# Antibody Fv design against a Methylobacterium DUF1488 protein

This site on a DUF1488 domain-containing protein from Methylobacterium posed a problem of mixed chemistry. Acidic side chains lay among arginines and exposed prolines, valines and leucines, so a binder had to cover nonpolar surface while accommodating both kinds of charge.

Target sequence: MPLERYLDGGAHILPADDSLIRFAMTNGQRVIAVEVPVPVLRQQFGGGADLAPLELFARNQAVIEAAASQAYDRTETPNDLLDLGAEDFDTRPASAKL

Starting Fv: VH: QVQLQHSGGGLEQPGGSLRISCAASGFTLSDYAMSWVRQAPGKGLQWVSTISGDRGSTHYADSVRGRFTVSRDTSKNMVYLQMNSLRVEDTALYYCVKLRHQRDFWGQGTLVTVSS VL: DIQMTQSPATLSVSPGETVTLSCRASQSIGDYWAWYRHKAGQAPMILVSGVSSRASGAPARFSGSGYGTEFTLTITSLQSEDFAVYYCLQLYSSPSTFGQGTKVEVK

In silico complex, binder last:
């Protein structure tokens, strides 16, 4: 089931870890918390150290959400928490990566 | 497969210095906050220091501030704790930890002993 | 720093009993808390957190609850491996801080 934006996404920086952004998506039945490291977003989308993390997210929100939906389709999501890494922004087929 | 491998522990005298380190594999260390947590003999877990992922901001427990420095080498995927002006009460098993709600990972720990 | 205060300090119980451990934060931390079991000679093991139910790999007998300043860990039907020290942790603000621990020991 593809993920869709839940409400406005609710993106925020985790209070104890200023290197992670959490937002929410849904498959229509469950709400999935999605976490993505800010350094991963800077590597994928640029923006440099001067761009605020939530602004970097907002500028690229549709692409980040698409990556989350694809990652959700490929993996189990225990406890409704999906953890995005750099690999989730790599569009190469899995067989070609090996 | 995430792994955290410690090194650099040992015996030191009060007033001395020691550097301990932790090598990460299976994830990019600089994407996440990494913490040092210690346990002195007969004591509970004590947070020591954290280096954040995004900006490398450092934070320290009051008991070590000004004496310990946390750092990382992103090219080697390593986090370090430089411990200066060591005291007997710094004797502990030191863990490097990737603290995440559900998916924290702990290394095996490295023992630091400070005695005269 | 946010202080986490656990009670009781020590709990003497028999295998198979149900126990509840408590933790209080010095200020509201919402649901940004976790509970750990720490057996001597092993790394601490996360059991439950406020942002989700039971951690992956944690036994079903562990459950946590709480929001704001007061949090609990409940262990149903205590097993032999559960005689250990338990810690609560706040993940709300840096530095993340542990409670002082609750030792669960055999009666």
């Amino acid at each position: 089931m593809p993920l869709e934006r839940y409400l406005d996404g609710g993106a925020h920086i985790l209070p104890a870890d200023d290197s992670l952004i959490r937002f929410a998506m849904t498959n229509g039945q469950r709400v999935i918390a999605v976490e993505v490291p800010v350094p991963v977003l800077r590597q994928q989308f640029g923006g440099g150290a001067d761009l605020a993390p939530l602004e970097l997210f907002a500028r690229n929100q549709a692409v980040i959400e698409a990556a989350a939906s694809q990652a959700y389709d490929r993996t189990e999501t225990p406890n409704d928490l999906l953890d995005l890494g750099a690999e989730d922004f790599d569009t190469r087929p899995a067989s070609a990566k090996l | 497969q995430v792994q955290l491998q410690h090194s650099g522990g040992g015996l030191e005298q009060p007033g001395g210095s020691l550097r301990i380190s932790c090598a990460a594999s299976g994830f990019t260390l600089s994407d996440y906050a990494m913490s040092w947590v210690r346990q002195a003999p007969g004591k509970g877990l004590q947070w020591v220091s954290t280096i954040s992922g995004d900006r490398g901001s450092t934070h320290y427990a009051d008991s070590v501030r000004g004496r310990f420095t946390v750092s990382r080498d992103t090219s080697k995927n390593m986090v370090y704790l430089q411990m200066n002006s060591l005291r007997v009460e710094d004797t502990a098993l030191y863990y490097c930890v990737k603290l995440r709600h559900q998916r924290d990972f702990w290394g095996q720990g490295t023992l630091v002993t400070v005695s005269s | 720093d946010i202080q986490m205060t656990q009670s009781p300090a020590t709990l003497s119980v028999s295998p198979g009993e149900t126990v509840t451990l408590s933790c209080r934060a010095s200020q509201s931390i919402g649901d940004y808390w976790a509970w750990y079991r720490h057996k001597a000679g092993q790394a601490p093991m996360i059991l439950v957190s406020g942002v989700s139910s039971r951690a992956s790999g944690a036994p079903a007998r562990f459950s946590g609850s709480g929001y704001g300043t007061e949090f609990t860990l409940t262990i149903t039907s205590l097993q032999s491996e559960d005689f250990a020290v338990y810690y609560c942790l706040q993940l709300y603000s840096s530095p993340s801080t542990f409670g002082q621990g609750t030792k669960v020991e055999v009666k």

Residues are numbered sequentially along each chain, without an antibody numbering scheme. Binder residues are labeled heavy or light, and the rest belong to the target. All structures and substitution effects were inferred from computed models, and none was measured.

Round 1. The first substitutions were heavy Asp31Leu + heavy His101Arg + light Ser94Phe. In CDR-H1, the aspartate had rested on Pro37. The CDR-H3 histidine had contacted Leu14 and hydrogen-bonded to Arg22, and the CDR-L3 serine had grazed Pro15 and Ala16. Predicted affinity rose, and this design became the baseline. The leucine covered Pro39 and Val40, the phenylalanine met Ala16, and the arginine only brushed Asp83, while heavy Gln102 gained hydrogen bonds to Leu81 and Asp83. Better nonpolar coverage may have helped, though no substitution was isolated.

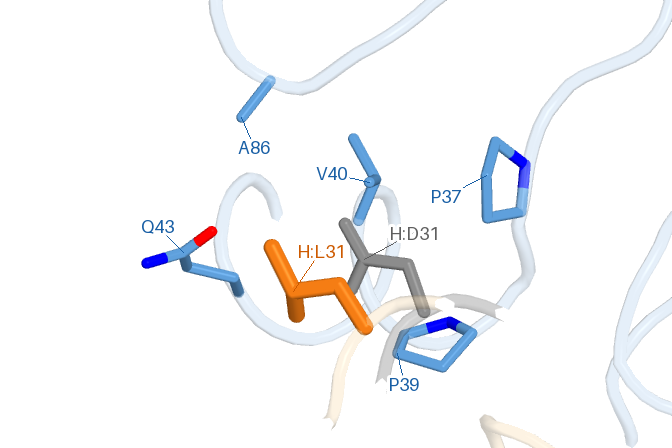
Heavy Asp31Leu near Pro37, Pro39 and Val40, with the old side chain gray, the new one orange and target residues blue. These views use one predicted model apiece and draw its polar contacts as dashes; some don't hold up in repeat predictions, and the text doesn't count them.

Round 2. Heavy Ala33Val + heavy Arg101Met + light Tyr92Lys replaced an alanine skimming Asp17 and Ser19, the arginine near Asp83, and a tyrosine that lay on Pro15 and shared a backbone hydrogen bond with Ala16. The set was predicted to be very damaging. Valine pressed against Asp17, methionine found no lasting partner, and lysine kept only the Pro15 contact. Heavy Gln102 lost Asp83 and heavy Arg103 lost its Glu87 salt bridge, suggesting a loosened CDR-H3.

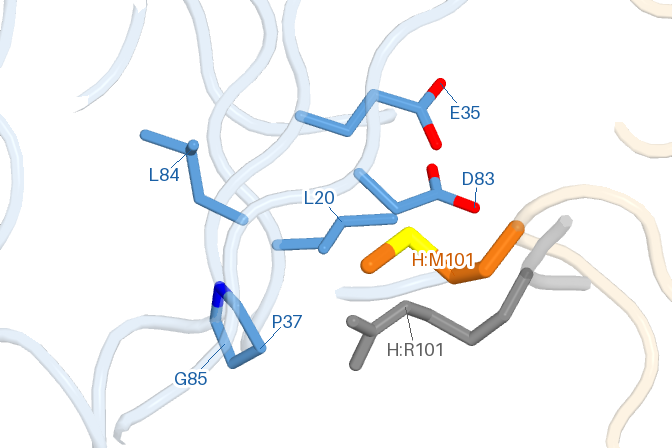
Heavy Arg101Met with Glu35, Asp83 and Leu84.

Round 3. Next came heavy Asp54Ile + heavy Gln102Phe + light Arg54Val. The CDR-H2 aspartate had formed a salt bridge with Arg42 while touching Ser19, Val38 and Pro39. The glutamine had hydrogen-bonded to Leu81 and Asp83, and the CDR-L2 arginine to Asn79 through backbone. Predicted affinity fell sharply, and no reliable complex emerged. Losing polar partners at several sites was a plausible cause.

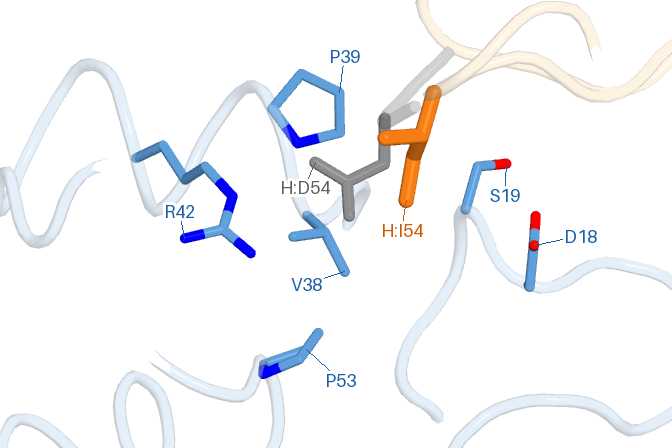
Heavy Asp54Ile with Ser19, Val38, Pro39 and Arg42.

Round 4. Heavy Gly53Tyr + heavy Gln102Val changed a CDR-H2 glycine lying just within reach of Ser19 and Pro39, and the glutamine bonded to Leu81 and Asp83. The pair was predicted to be severely damaging, leaving the binding mode uncertain. The ring may have lacked room, and valine offered no side-chain hydrogen bond.

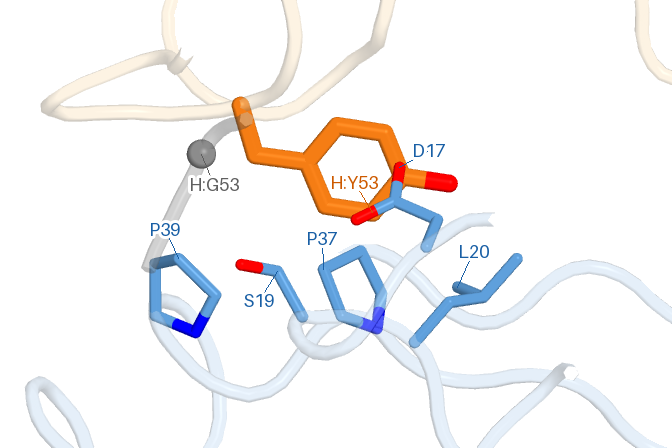
Heavy Gly53Tyr with Ser19, Pro37 and Pro39.

Round 5. Heavy Leu31Pro + light Asp31Asn + light Phe94Leu altered the leucine on Pro39 and Val40, a CDR-L1 aspartate paired with Arg22, and the phenylalanine on Ala16. Predicted affinity dropped steeply, with no dependable placement of the Fv. Proline could have distorted its loop, while neutral asparagine could not preserve the salt bridge.

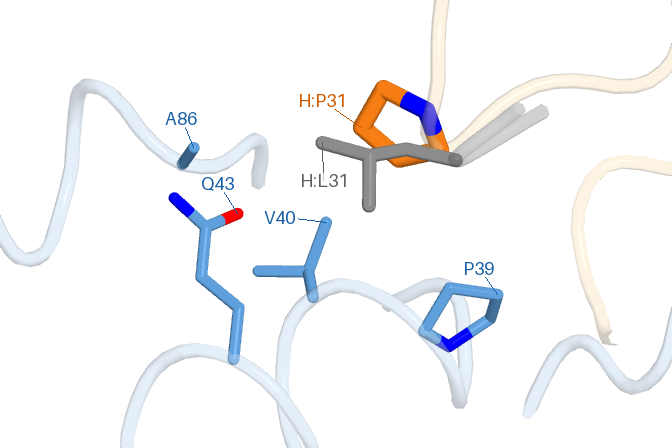
Heavy Leu31Pro with Pro39, Val40 and Gln43.

Round 6. In heavy Tyr32Asn + heavy Ala33Leu, the outgoing tyrosine had packed against Pro37 and the alanine had sat close to Asp17 and Ser19. Predicted affinity fell. Asparagine made no persistent contact, leucine leaned on Asp17, and heavy Gln102 lost both hydrogen bonds. Uncovering a proline and setting hydrocarbon against a carboxylate probably suited neither patch.

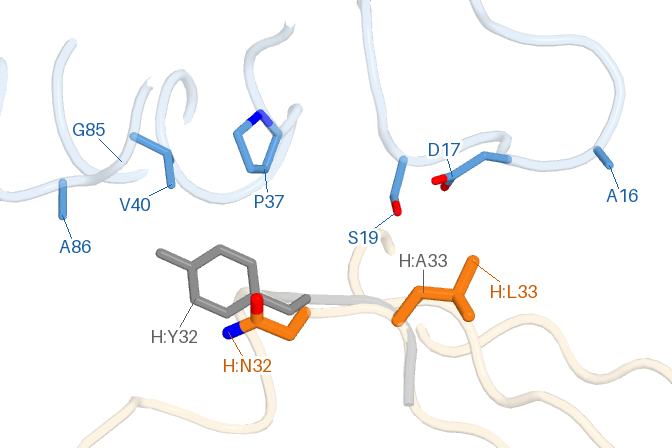
Heavy Tyr32Asn + heavy Ala33Leu with Asp17, Ser19 and Pro37.

Round 7. Heavy Ala33Ser + light Tyr32Leu exchanged that same alanine and a CDR-L1 tyrosine that had hydrogen-bonded to His12 and covered Leu14 and Pro15. The pair was predicted to be advantageous and was carried forward. Serine hydrogen-bonded to Asp17 and Ser19, leucine retained both nonpolar contacts, and heavy Gln102 traded its Leu81 hydrogen bond for one to Asn79. A small hydroxyl likely suited the polar loop, although the leucine may also have contributed.

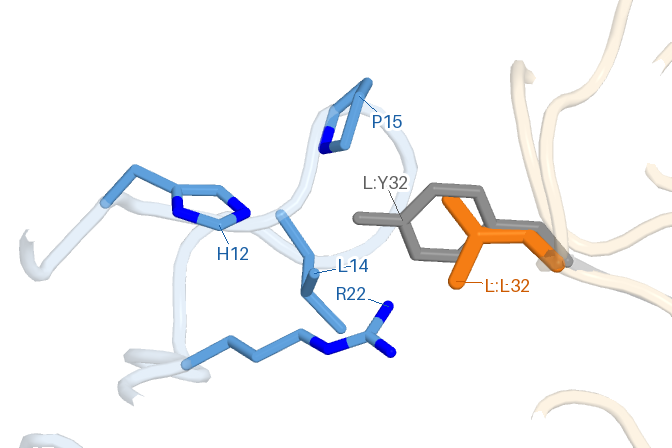
Light Tyr32Leu with His12, Leu14 and Pro15.

Round 8. Heavy Asp54Gln + light Asp31Gly replaced the salt-bridge partners of Arg42 and Arg22, respectively. A large fall in predicted affinity followed, and the complex could not be modelled with confidence. Both arginines had lost a countercharge, and either loss might have been responsible.

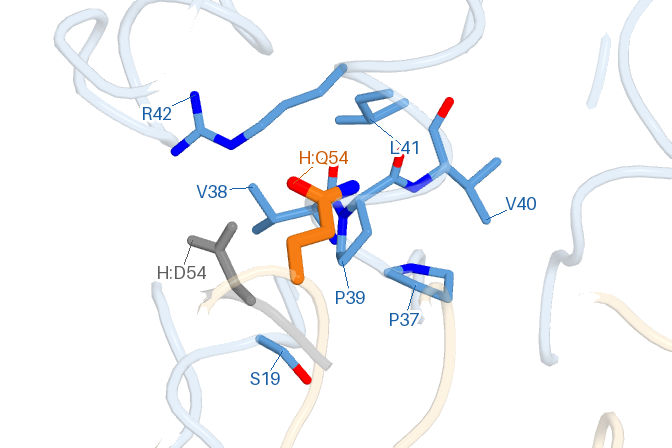
Heavy Asp54Gln overlaid on the baseline's pose, with Ser19, Pro39 and Arg42.

Round 9. This round combined heavy Ser52Tyr + heavy Arg100Asn + light Val51Asn. The serine had hydrogen-bonded to Asp18 and the valine had contacted Asp80. The arginine had lain on Pro37, paired with Asp83 and bonded to the Leu84 backbone. The combination was predicted to be highly damaging and gave no trustworthy structure. Asparagine lacked arginine's reach and charge, one possible explanation among the three changes.

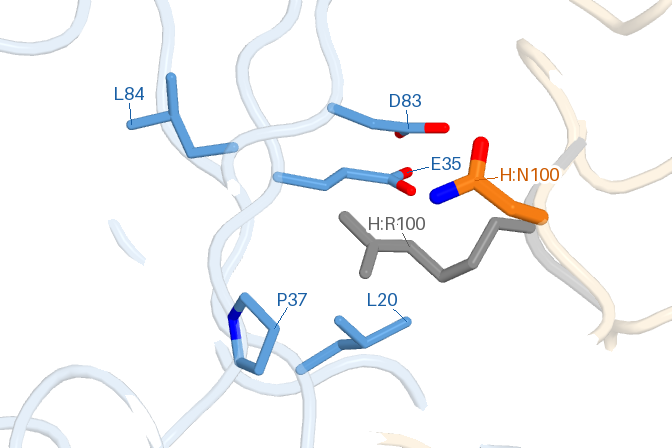
Heavy Arg100Asn overlaid on the baseline's pose, with Pro37, Asp83 and Leu84.

Round 10. Heavy Leu31Ser + heavy Asp54Phe + light Leu32Phe changed the residue covering Pro39, Val40 and Gln43, the partner of Arg42, and the leucine on Leu14 and Pro15. Predicted affinity fell a long way, and the Fv's position was unresolved. Reduced nonpolar coverage and an unpaired Arg42 were both likely costs.

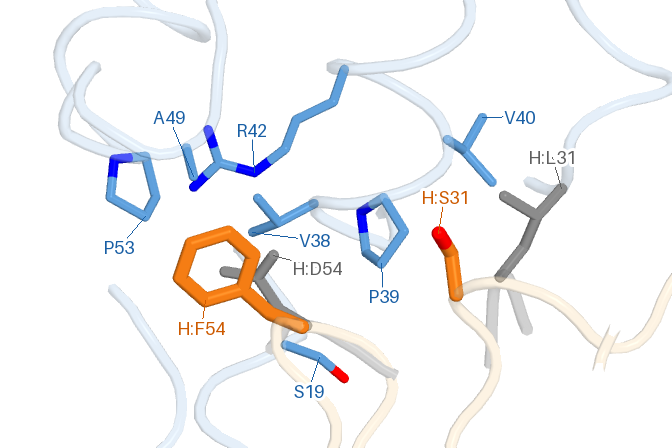
Heavy Asp54Phe + heavy Leu31Ser overlaid on the baseline's pose, with Pro39, Val40 and Arg42.

Round 11. Heavy Gly53Trp + light Phe94Trp replaced the glycine beside Ser19 and Pro39 and the ring on Ala16. These were predicted to be very damaging, with no credible docking arrangement. Together with round 4, this suggested little space at heavy 53, though neither round changed it alone.

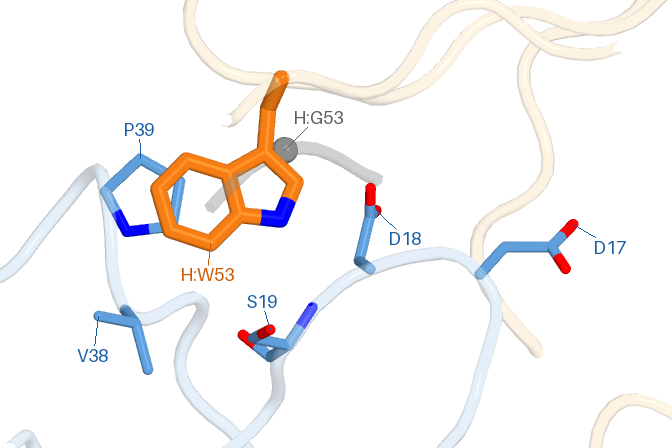
Heavy Gly53Trp with Ser19, Val38 and Pro39.

Round 12. Heavy Ser30Leu + heavy Ser33Lys + heavy Arg55Gln altered a serine grazing Pro39, the serine bonded to Asp17 and Ser19, and a CDR-H2 arginine that bonded to the Ala49 backbone near like-charged Arg42. The set was predicted to be tolerated, and the baseline stayed. Leucine still only grazed Pro39, lysine paired with Asp17, and glutamine kept the Ala49 bond. Heavy Ser57 gained a hydrogen bond to Asp18, while CDR-H3 lost contacts with Asn79 and Leu81. Gains and losses may have cancelled.

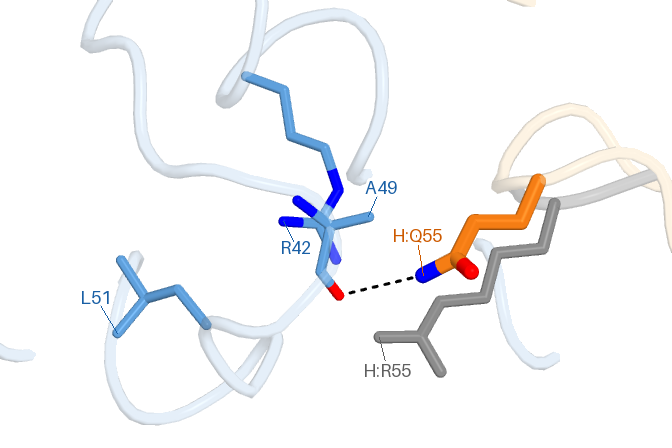
Heavy Arg55Gln with Arg42, Ala49 and Leu51.

Round 13. Heavy Asp54Glu + heavy Arg55Thr changed both residues near Arg42, one its salt-bridge partner and the other a like charge bonded to Ala49. Predicted affinity rose, making this the baseline. Glutamate preserved the salt bridge and the packing on Ser19, Val38 and Pro39, while threonine hydrogen-bonded to Asp18. Keeping the attraction while exchanging a repulsion for a hydrogen bond probably explained the gain.

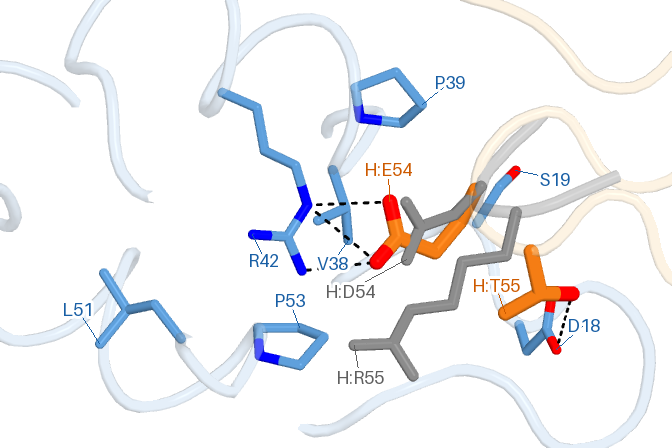
Heavy Asp54Glu + heavy Arg55Thr with Asp18, Pro39 and Arg42.

Round 14. Heavy Glu54Asp + heavy Thr55Asp revisited those partners of Arg42 and Asp18. Predicted affinity fell steeply. The salt bridge survived, but heavy Asp55 sat near like-charged Asp18, and contacts with Val40 and Asp83 were lost elsewhere. Since earlier baselines had carried heavy Asp54, the new repulsion was the likelier cause.

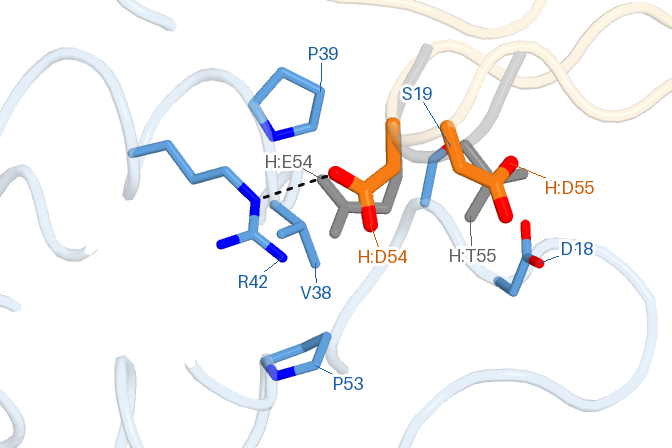
Heavy Glu54Asp + heavy Thr55Asp with Asp18, Ser19 and Arg42.

Round 15. Heavy Gln102Arg + light Gly50Leu replaced the glutamine engaging Asn79, Leu81 and Asp83, and a CDR-L2 glycine just touching Leu81. The pair was predicted to be strongly damaging. Yet arginine formed a salt bridge with Asp83, and both new residues packed on Leu81. Light Val51 lost Asp80 and light Ser53 lost Asn79, hinting that added bulk had displaced CDR-L2.

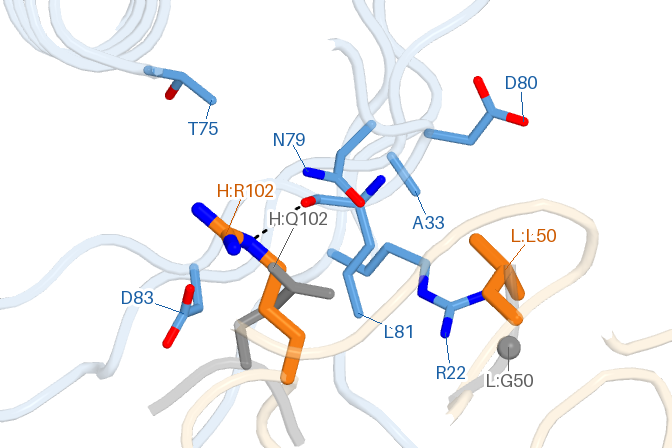
Heavy Gln102Arg + light Gly50Leu with Asn79, Asp80, Leu81 and Asp83.

Round 16. Heavy Ser57Ile + light Gly50Leu changed residues in marginal contact with Asp18 and Leu81, respectively. Predicted affinity fell. Isoleucine remained peripheral and leucine packed on Asp80 and Leu81, but light Val51 again lost Asp80, and light Tyr92 lost its Ala16 backbone bond. Crowding at light 50 would fit both rounds.

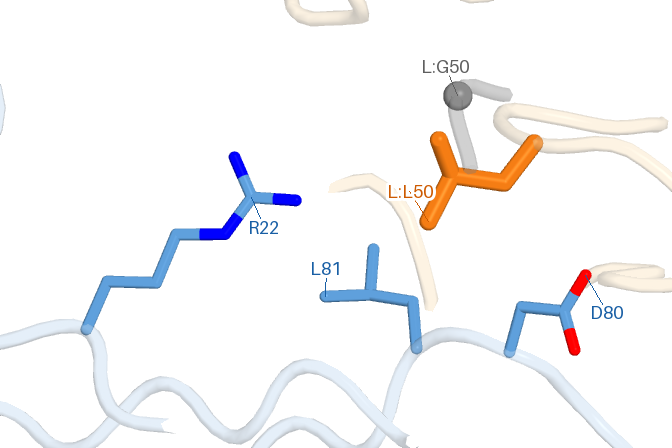
Light Gly50Leu with Arg22, Asp80 and Leu81.

The round 13 design was the best overall, with a confidently modelled interface and predicted affinity far above the start. It carried heavy Asp31Leu + Ala33Ser + Asp54Glu + Arg55Thr + His101Arg and light Tyr32Leu + Ser94Phe.

Final Fv: VH: QVQLQHSGGGLEQPGGSLRISCAASGFTLSLYSMSWVRQAPGKGLQWVSTISGETGSTHYADSVRGRFTVSRDTSKNMVYLQMNSLRVEDTALYYCVKLRRQRDFWGQGTLVTVSS VL: DIQMTQSPATLSVSPGETVTLSCRASQSIGDLWAWYRHKAGQAPMILVSGVSSRASGAPARFSGSGYGTEFTLTITSLQSEDFAVYYCLQLYSFPSTFGQGTKVEVK

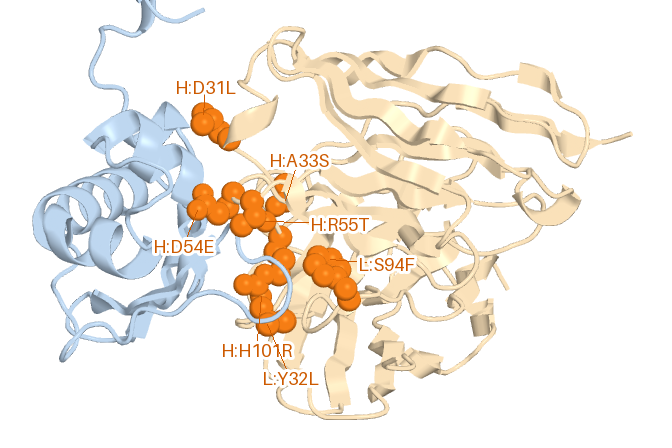
The final complex, with the target pale blue, the binder pale orange and side chains differing from the start as orange spheres.

For this target, the predictions favored matching each patch's local chemistry. Acids at heavy 54 and light 31 paired with Arg42 and Arg22. Arginines at heavy 100, 101 and 103 met Asp83, Glu35 and Glu87/Asp88, respectively, with heavy Gln102 bonding to Asn79 and Asp83. Small hydroxyl residues at heavy 33, 52 and 55 suited the Asp17–Ser19 loop. Leucine and tyrosine at heavy 31 and 32 covered Pro37, Pro39 and Val40, while light Leu32, Tyr92 and Phe94 covered Pro15 and Ala16.

The predictions disfavored neutralizing the two binder acids, placing an acid at heavy 55 or a branched hydrocarbon at heavy 33, replacing heavy Gln102, and enlarging the glycines at heavy 53 and light 50. These preferences all came from combined substitutions, so each single-position lesson remained an inference.